The target is a RatA family toxin of a type II toxin-antitoxin system, from Methylicorpusculum: MTRFSRQVTLKYSPDQMYDLVNDVSAYASFIPLCSRSEVHEKSDNKLTATIAIAKGRVGFSFTTLNRMEKGQQIRMQLVSGPFKSLTGLWTFNPLESDGCLVSVEFDFEFANKLLAVAFSQIFIQVCESMIEAFKKQAKVRYDHL

The starting binder is a 63-residue minibinder: DNKFKGSGSSAERAEKLAEKAHKLAQRLQKYFFGDDDDEDDEEMEEEFEEELEELQREFEKAQ

Structure prediction before any mutation:
């Protein structure tokens, strides 16, 4: 079991950061190496989506079911993909000053040893790049509102 | 004699397979994030796909 965990503070509200992270269909337009991001169905509190991490034809994809509490958290669980297990948790907490503490935690294990050796570090680095991409995209989306 | 008698060639094959997987992982990381090599053509992608498939089959046989 491998864990990726990051926390960042940003000047945007919990609702703004939640909306940005929950806009899964947009991921492929701004997250490096995210080659597909397709939402299959979505309701007020559930979302099913497929994410592909690839350069050209080399990479992998996975599908998650996300359970949301608007403006507060997103829980992710694996539906299908090359993982033995994958879970995620985003939380969005207000700061006393304006802003939001955004926390993310992914726990994962690839389905076999070859996949783990080949893709674990790639997946971790993509997750780190994703955090930076959200910081930049928040500026694009919110700084001139 | 101790615990390794009789399994030397099996242990050697497992070690060589792990080494191949490690080298592939290093090449994949370089391909995804690495240098500014301008040769990310379709031929390289096919080579990675074939090598992953072959190593997958070898890992399954070693179990």
């Amino acid at each position: 079991m491998t864990r990726f965990s990051r926390q960042v503070t940003l000047k945007y509200s919990p609702d703004q950061m939640y909306d940005l992270v929950n806009d899964v269909s947009a991921y492929a337009s701004f997250i490096p190496l995210c080659s597909r991001s397709e939402v299959h169905e979505k309701s007020d509190n559930k979302l099913t989506a497929t994410i592909a991490i690839a350069k050209g034809r080399v990479g992998f994809s996975f599908t998650t079911l996300n359970r949301m509490e608007k403006g507060q958290q997103i829980r992710m669980q694996l539906v299908s993909g090359p993982f033995k297990s994958l879970t995620g948790l985003w939380t969005f907490n207000p700061l006393e000053s304006d802003g939001c503490l955004v926390s993310v935690e992914f726990d994962f294990e690839f389905a076999n040893k070859l996949l783990a050796v080949a893709f674990s570090q790639i997946f971790i680095q993509v997750c780190e790049s994703m955090i930076e991409a959200f910081k930049k995209q928040a500026k694009v989306r919110y700084d001139h509102l | 004699d101790n615990k390794f008698k009789g399994s030397g060639s099996s242990a050697e094959r497992a070690e060589k397979l792990a080494e191949k997987a490690h080298k592939l992982a290093q090449r994949l990381q370089k391909y995804f994030f690495g240098d500014d090599d301008d040769e990310d053509d379709e031929e390289m992608e096919e080579e990675f796909e074939e090598e992953l498939e072959e190593l997958q089959r070898e890992f399954e046989k070693a179990q």

On the target, the site has a largely hydrophobic helical side, including Leu114, Val117, Ala118, Phe119, Ile122 and the polar Gln121 and Gln125. The other side is Leu33 and a strand-and-loop segment from Ala54 to Gly59, which carries the positive Lys55 and Arg57. The binder meets the site with two helices and serves as the first baseline. All structures and effects on binding here come from a prediction model, not from experiments.

## Variant 1

H22W/E45W/F48Y/L52F alters a binder glutamate that forms a salt bridge with target Arg57 and hydrogen-bonds to its backbone, a phenylalanine resting on target Val58, and two marginal contacts. It ranks far lower. Binder Trp45 keeps only target Val58, and Tyr48 and Trp22 find no stable partner. Losing the hold on the Arg57 loop probably outweighs Phe52's new packing on target Leu114 and Leu115.

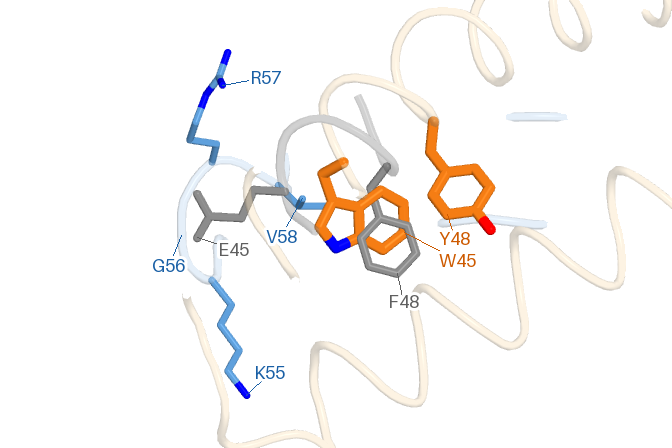
E45W and F48Y near target Lys55 to Val58, with old side chains gray, new ones orange and target residues blue. The close-ups each come from a single predicted structure, whose polar contacts are dashed; only those that persist from model to model count as bonds in the text.

## Variant 2

In F33Y/Q56M, the original binder Phe33 lies against target Leu33, Ile122, Gln125 and Val126, while Gln56 hydrogen-bonds to target Asn112. Predicted binding is weaker. Binder Tyr33 hydrogen-bonds to the target's Val126 backbone, and Met56 trades its polar link for target Leu114. A hydroxyl may be costly beside these greasy residues, though either change could be responsible.

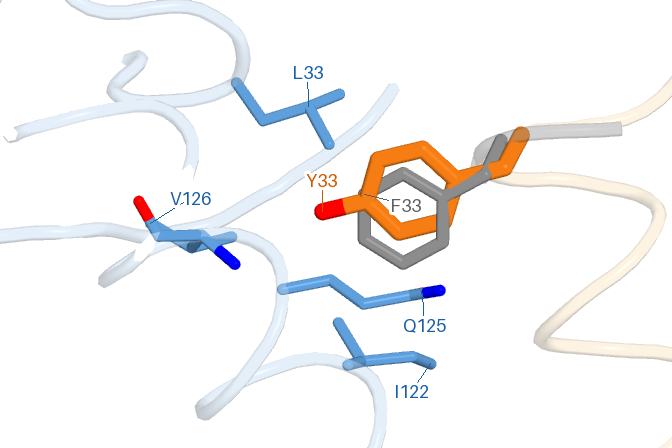
F33Y with target Leu33, Ile122, Gln125 and Val126.

## Variant 3

Y31K/E45R replaces binder Glu45 and Tyr31, which packs against target Lys55 and Val58 and hydrogen-bonds with Lys55. The variant ranks far lower, with no reliable placement on the target. Removing a ring while adding positive charge near target Lys55 and Arg57 is a plausible cause.

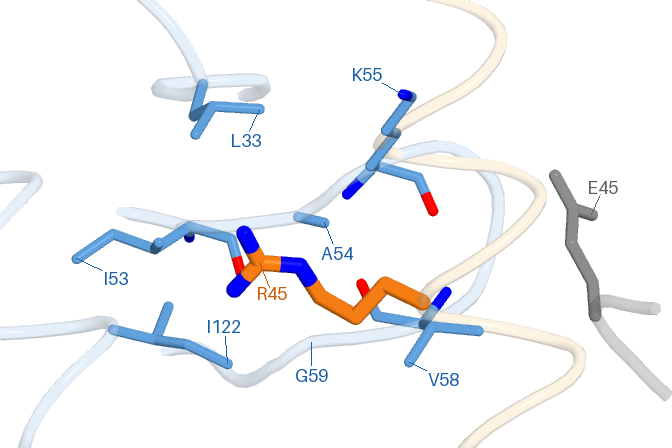
E45R, overlaid on the baseline pose, with target residues including Lys55 and Val58.

## Variant 4

F33T/E45S/Q56L changes the binder's partners for target Ile122, Arg57 and Asn112, respectively. It is predicted to bind much more weakly. Binder Ser45 retains the hydrogen bond to the target's Arg57 backbone and Leu56 meets target Leu114, but Thr33 only grazes target Gln125. Threonine may simply be too short here.

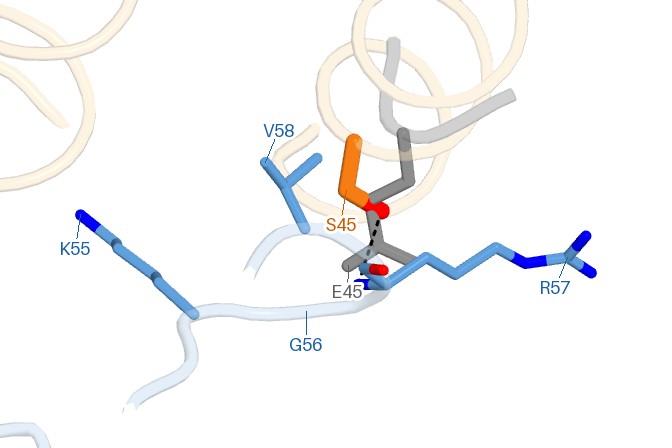
E45S beside target Lys55, Gly56, Arg57 and Val58.

## Variant 5

F33Y/E49A pairs the tyrosine with removal of binder Glu49, which also forms a salt bridge with target Arg57. The ranking falls far below the baseline. Binder Ala49 hardly reaches that arginine, and Tyr33 loses target Val126, so thinner contact on both sides may explain the drop.

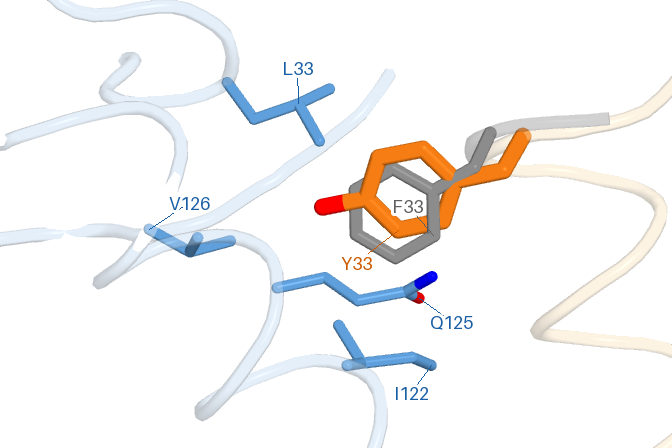
F33Y among target Leu33, Ile122, Gln125 and Val126.

## Variant 6

Y31R/F32Y changes binder Tyr31 and its neighbour Phe32, which bridges target Leu33, Ala54, Lys55, Val58 and Ile122. This ranks far lower, and the model cannot dock it confidently. Charge beside target Lys55, or a hydroxyl in the hydrophobic centre, could be responsible.

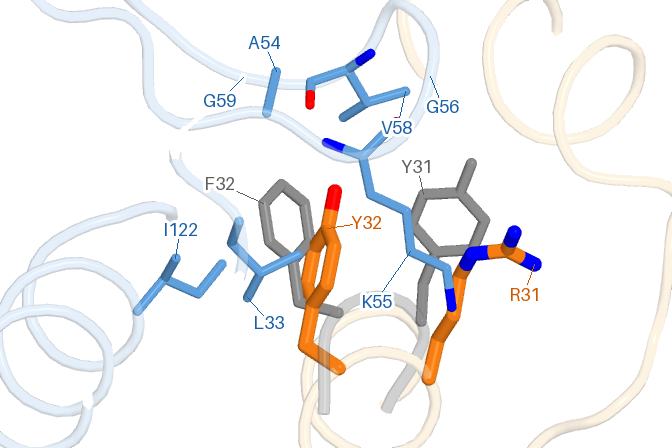
F32Y and Y31R, overlaid on the baseline pose, near target Leu33, Lys55, Val58 and Ile122.

## Variant 7

A25V/E45N/F48A alters the binder's contacts with target Val117, Arg57 and Val58, respectively. Predicted binding is much weaker, and no dependable pose emerges. Valine may crowd the helix contact, while alanine would leave target Val58 less covered.

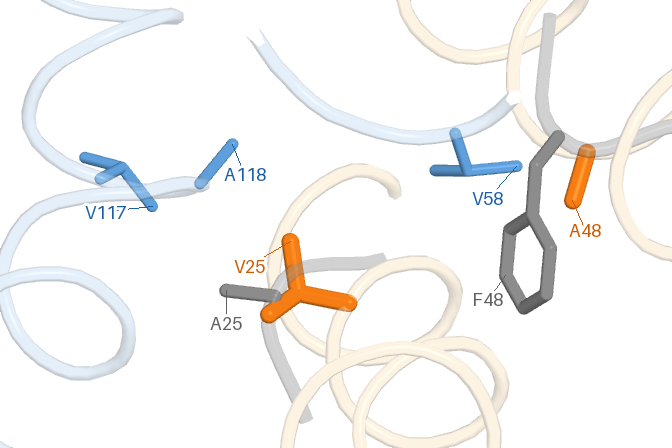
A25V and F48A, overlaid on the baseline pose, with target Val58, Val117 and Ala118.

## Variant 8

F33N/Q56Y/F59Y replaces binder Phe33 and Gln56, described above, and Phe59, which rests on target Leu114. It ranks far lower, with an uncertain binding mode. A short polar asparagine facing target Leu33 and Ile122 is one suspect.

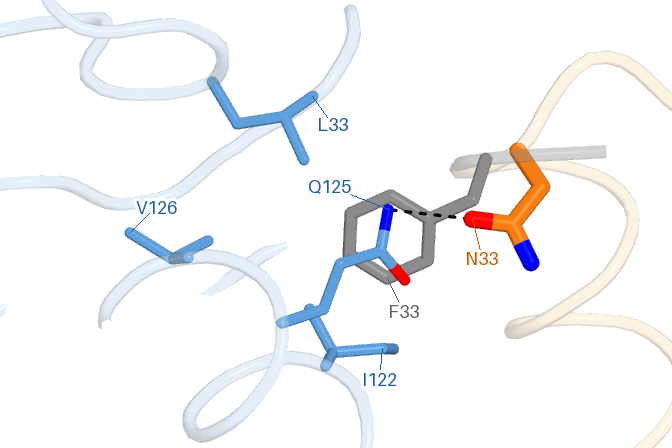
F33N facing target Leu33, Ile122, Gln125 and Val126.

## Variant 9

Q29F/F59Y changes binder Gln29, which lies on target Gln121 and Ile122, along with Phe59 on target Leu114. It is predicted to bind more tightly and becomes the baseline. Binder Phe29 extends to target Gln125, and Tyr59 adds target Lys113. Broader coverage of the target helix is the likely benefit, though the two contributions cannot be separated.

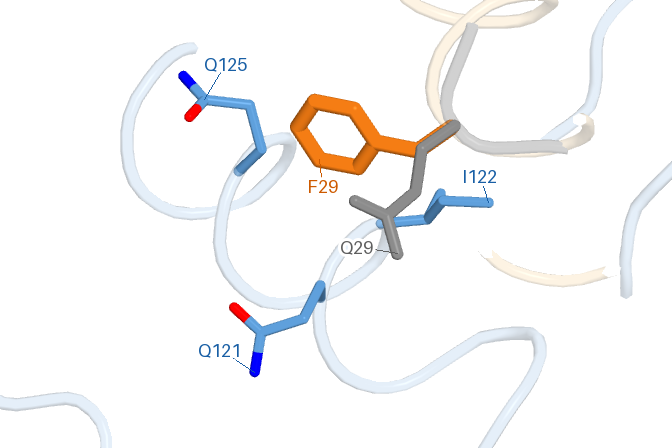
Q29F against target Gln121, Ile122 and Gln125.

## Variant 10

Y31L/F33L/E49N/L52F changes the binder's partners for target Lys55, Ile122, Arg57 and Leu114, respectively. The variant ranks far below the new baseline and has no trustworthy pose. Leucine may not reproduce the packing of the two rings, but four simultaneous changes leave the cause open.

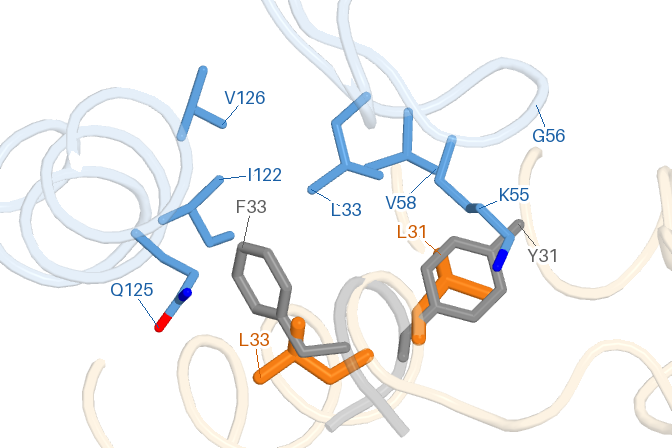
Y31L and F33L near target Leu33, Lys55, Val58 and Ile122.

## Variant 11

F29L/Y31N/F48L/Y59F trims four binder aromatics, which touch target Gln125, Lys55, Val58 and Lys113, respectively, among others. It ranks lower. Binder Leu29 and Phe59 give up the recently gained contacts, Asn31 keeps only its backbone hydrogen bond to target Lys55, and Leu48 just brushes target Val58. Reduced packing probably matters, and binder Glu45 also loses its salt bridge.

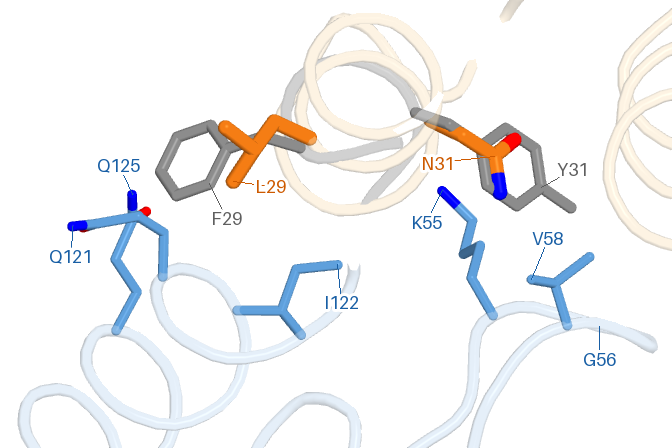
F29L and Y31N with target Lys55, Val58, Gln121 and Ile122.

## Variant 12

F48W/E49A replaces the binder ring on target Val58 and the adjacent glutamate paired with target Arg57. Predicted binding weakens greatly. Both new residues only skim target Val58, while binder Tyr31 loses that contact and Glu45 its salt bridge. The larger ring may seat the second helix poorly.

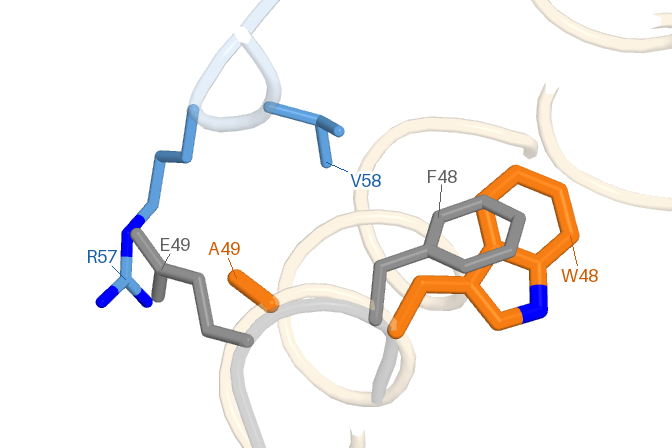
E49A and F48W beside target Arg57 and Val58.

## Variant 13

E49R/Q56L replaces two polar binder residues, linked to target Arg57 and Asn112. It ranks far lower. Binder Arg49 now sits close to target Arg57, Leu56 leans on target Leu114, and Phe29 loses target Gln125. Charge repulsion may contribute in this setting, as may the lost hydrogen bond.

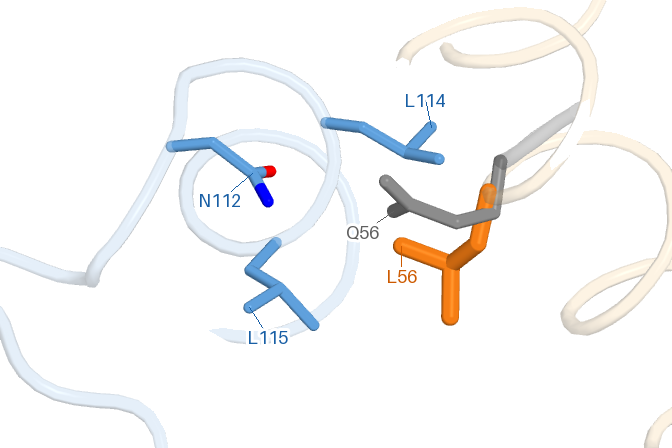
Q56L with target Asn112, Leu114 and Leu115.

## Variant 14

A25V/F29I changes binder Ala25, on target Val117, and Phe29, on target Gln121, Ile122 and Gln125. The variant is predicted to bind far more weakly, without a convincing pose. Both new side chains are beta-branched, which helices tend to disfavor and which may hinder close packing.

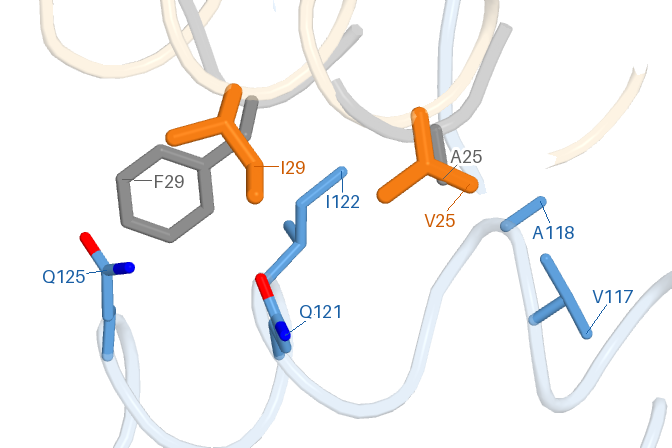
F29I and A25V along target Val117, Ala118, Gln121, Ile122 and Gln125.

## Variant 15

Y31F/E45S/E46K/E49R removes the hydroxyl from the binder ring on target Lys55 and Val58. It also replaces three glutamates around target Arg57: Glu45 and Glu49 form salt bridges, while Glu46 scarcely reaches it. This ranks higher and becomes the baseline.

Binder Phe31 keeps its packing and backbone hydrogen bond, Ser45 holds the target's Arg57 backbone, and Lys46 and Arg49 lie against that arginine. Binder Leu28 gains target Val58 and Ile122, and Asp41 pairs with target Lys55. The original salt bridges are evidently dispensable in this combination, perhaps because packing compensates. Ser45 and Arg49 both appeared in lower-ranked variants, so context matters.

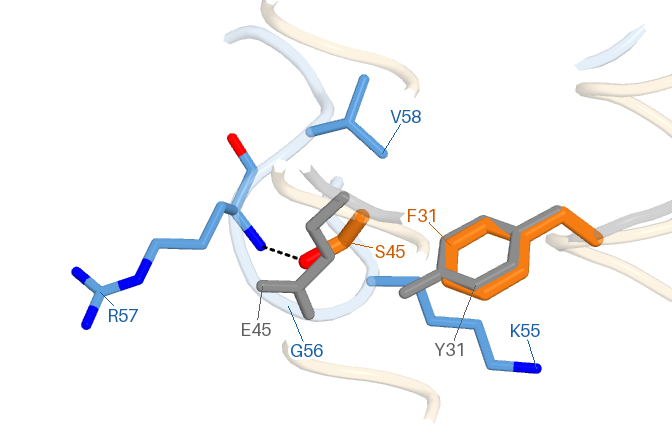
E45S and Y31F at target Lys55, Gly56, Arg57 and Val58.

## Variant 16

L24F/F33M/D41V changes binder Leu24, which has no lasting target contact, Phe33 on target Leu33, Ile122, Gln125 and Val126, and Asp41, paired with target Lys55. Predicted binding tightens, and the changes are kept. Binder Phe24 grazes target Ala118, Met33 touches only target Gln125, and Val41 packs on target Lys55. Those contacts hardly explain the gain; it may come from new backbone hydrogen bonds joining binder Phe32 and Gly34 to target Lys55.

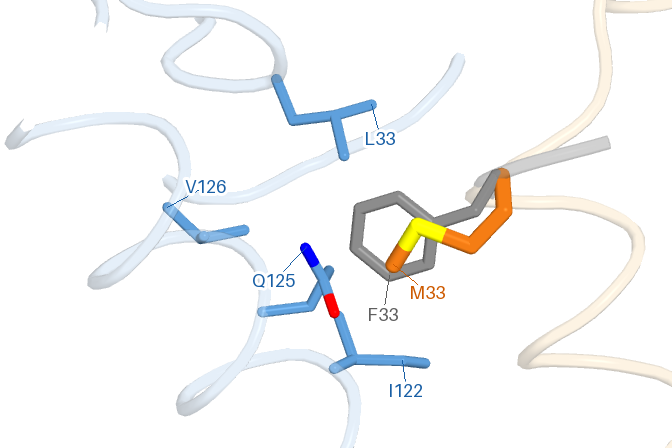
F33M with target Leu33, Ile122, Gln125 and Val126.

## What the predictions favor

Variant 16 is the best design overall, ranking far higher than the start, with a confidently modelled interface: DNKFKGSGSSAERAEKLAEKAHKFAQRLFKFFMGDDDDEDVEEMSKEFREELEELQREYEKAQ

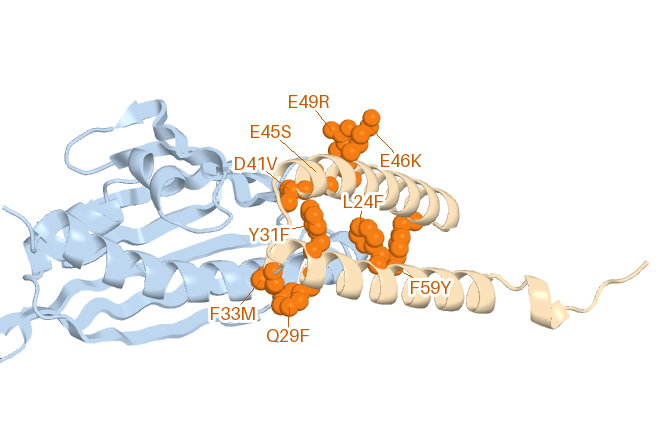
The final complex, target pale blue and binder pale orange, with side chains that differ from the start as orange spheres.

The predictions favor a hydrophobic first helix spanning both sides of the site. Binder Phe32 and Leu28 bridge target Val58 and Ile122, small Ala25 meets target Val117, and Phe29 covers target Gln121 and Ile122. Binder position 31 suits a ring, with or without a hydroxyl, and position 33 accommodates phenylalanine or methionine. Target Lys55 takes backbone hydrogen bonds from binder residues 31, 32 and 34.

On the second helix, the models favor Phe48 on target Val58, a hydrogen bond from position 45 to the target's Arg57 backbone, and Leu52, Leu55, Gln56 and Tyr59 around target Leu114. Charge matching is less decisive: binder Glu42 ends up paired with target Arg57, yet Arg49 is tolerated close by.

Every change came in combination, so the cautions are provisional. In the binder, the predictions argue against valine at 25, non-aromatic residues at 31, tyrosine or short side chains at 33, phenylalanine at 52, and replacing Phe32, Phe48 or Gln56.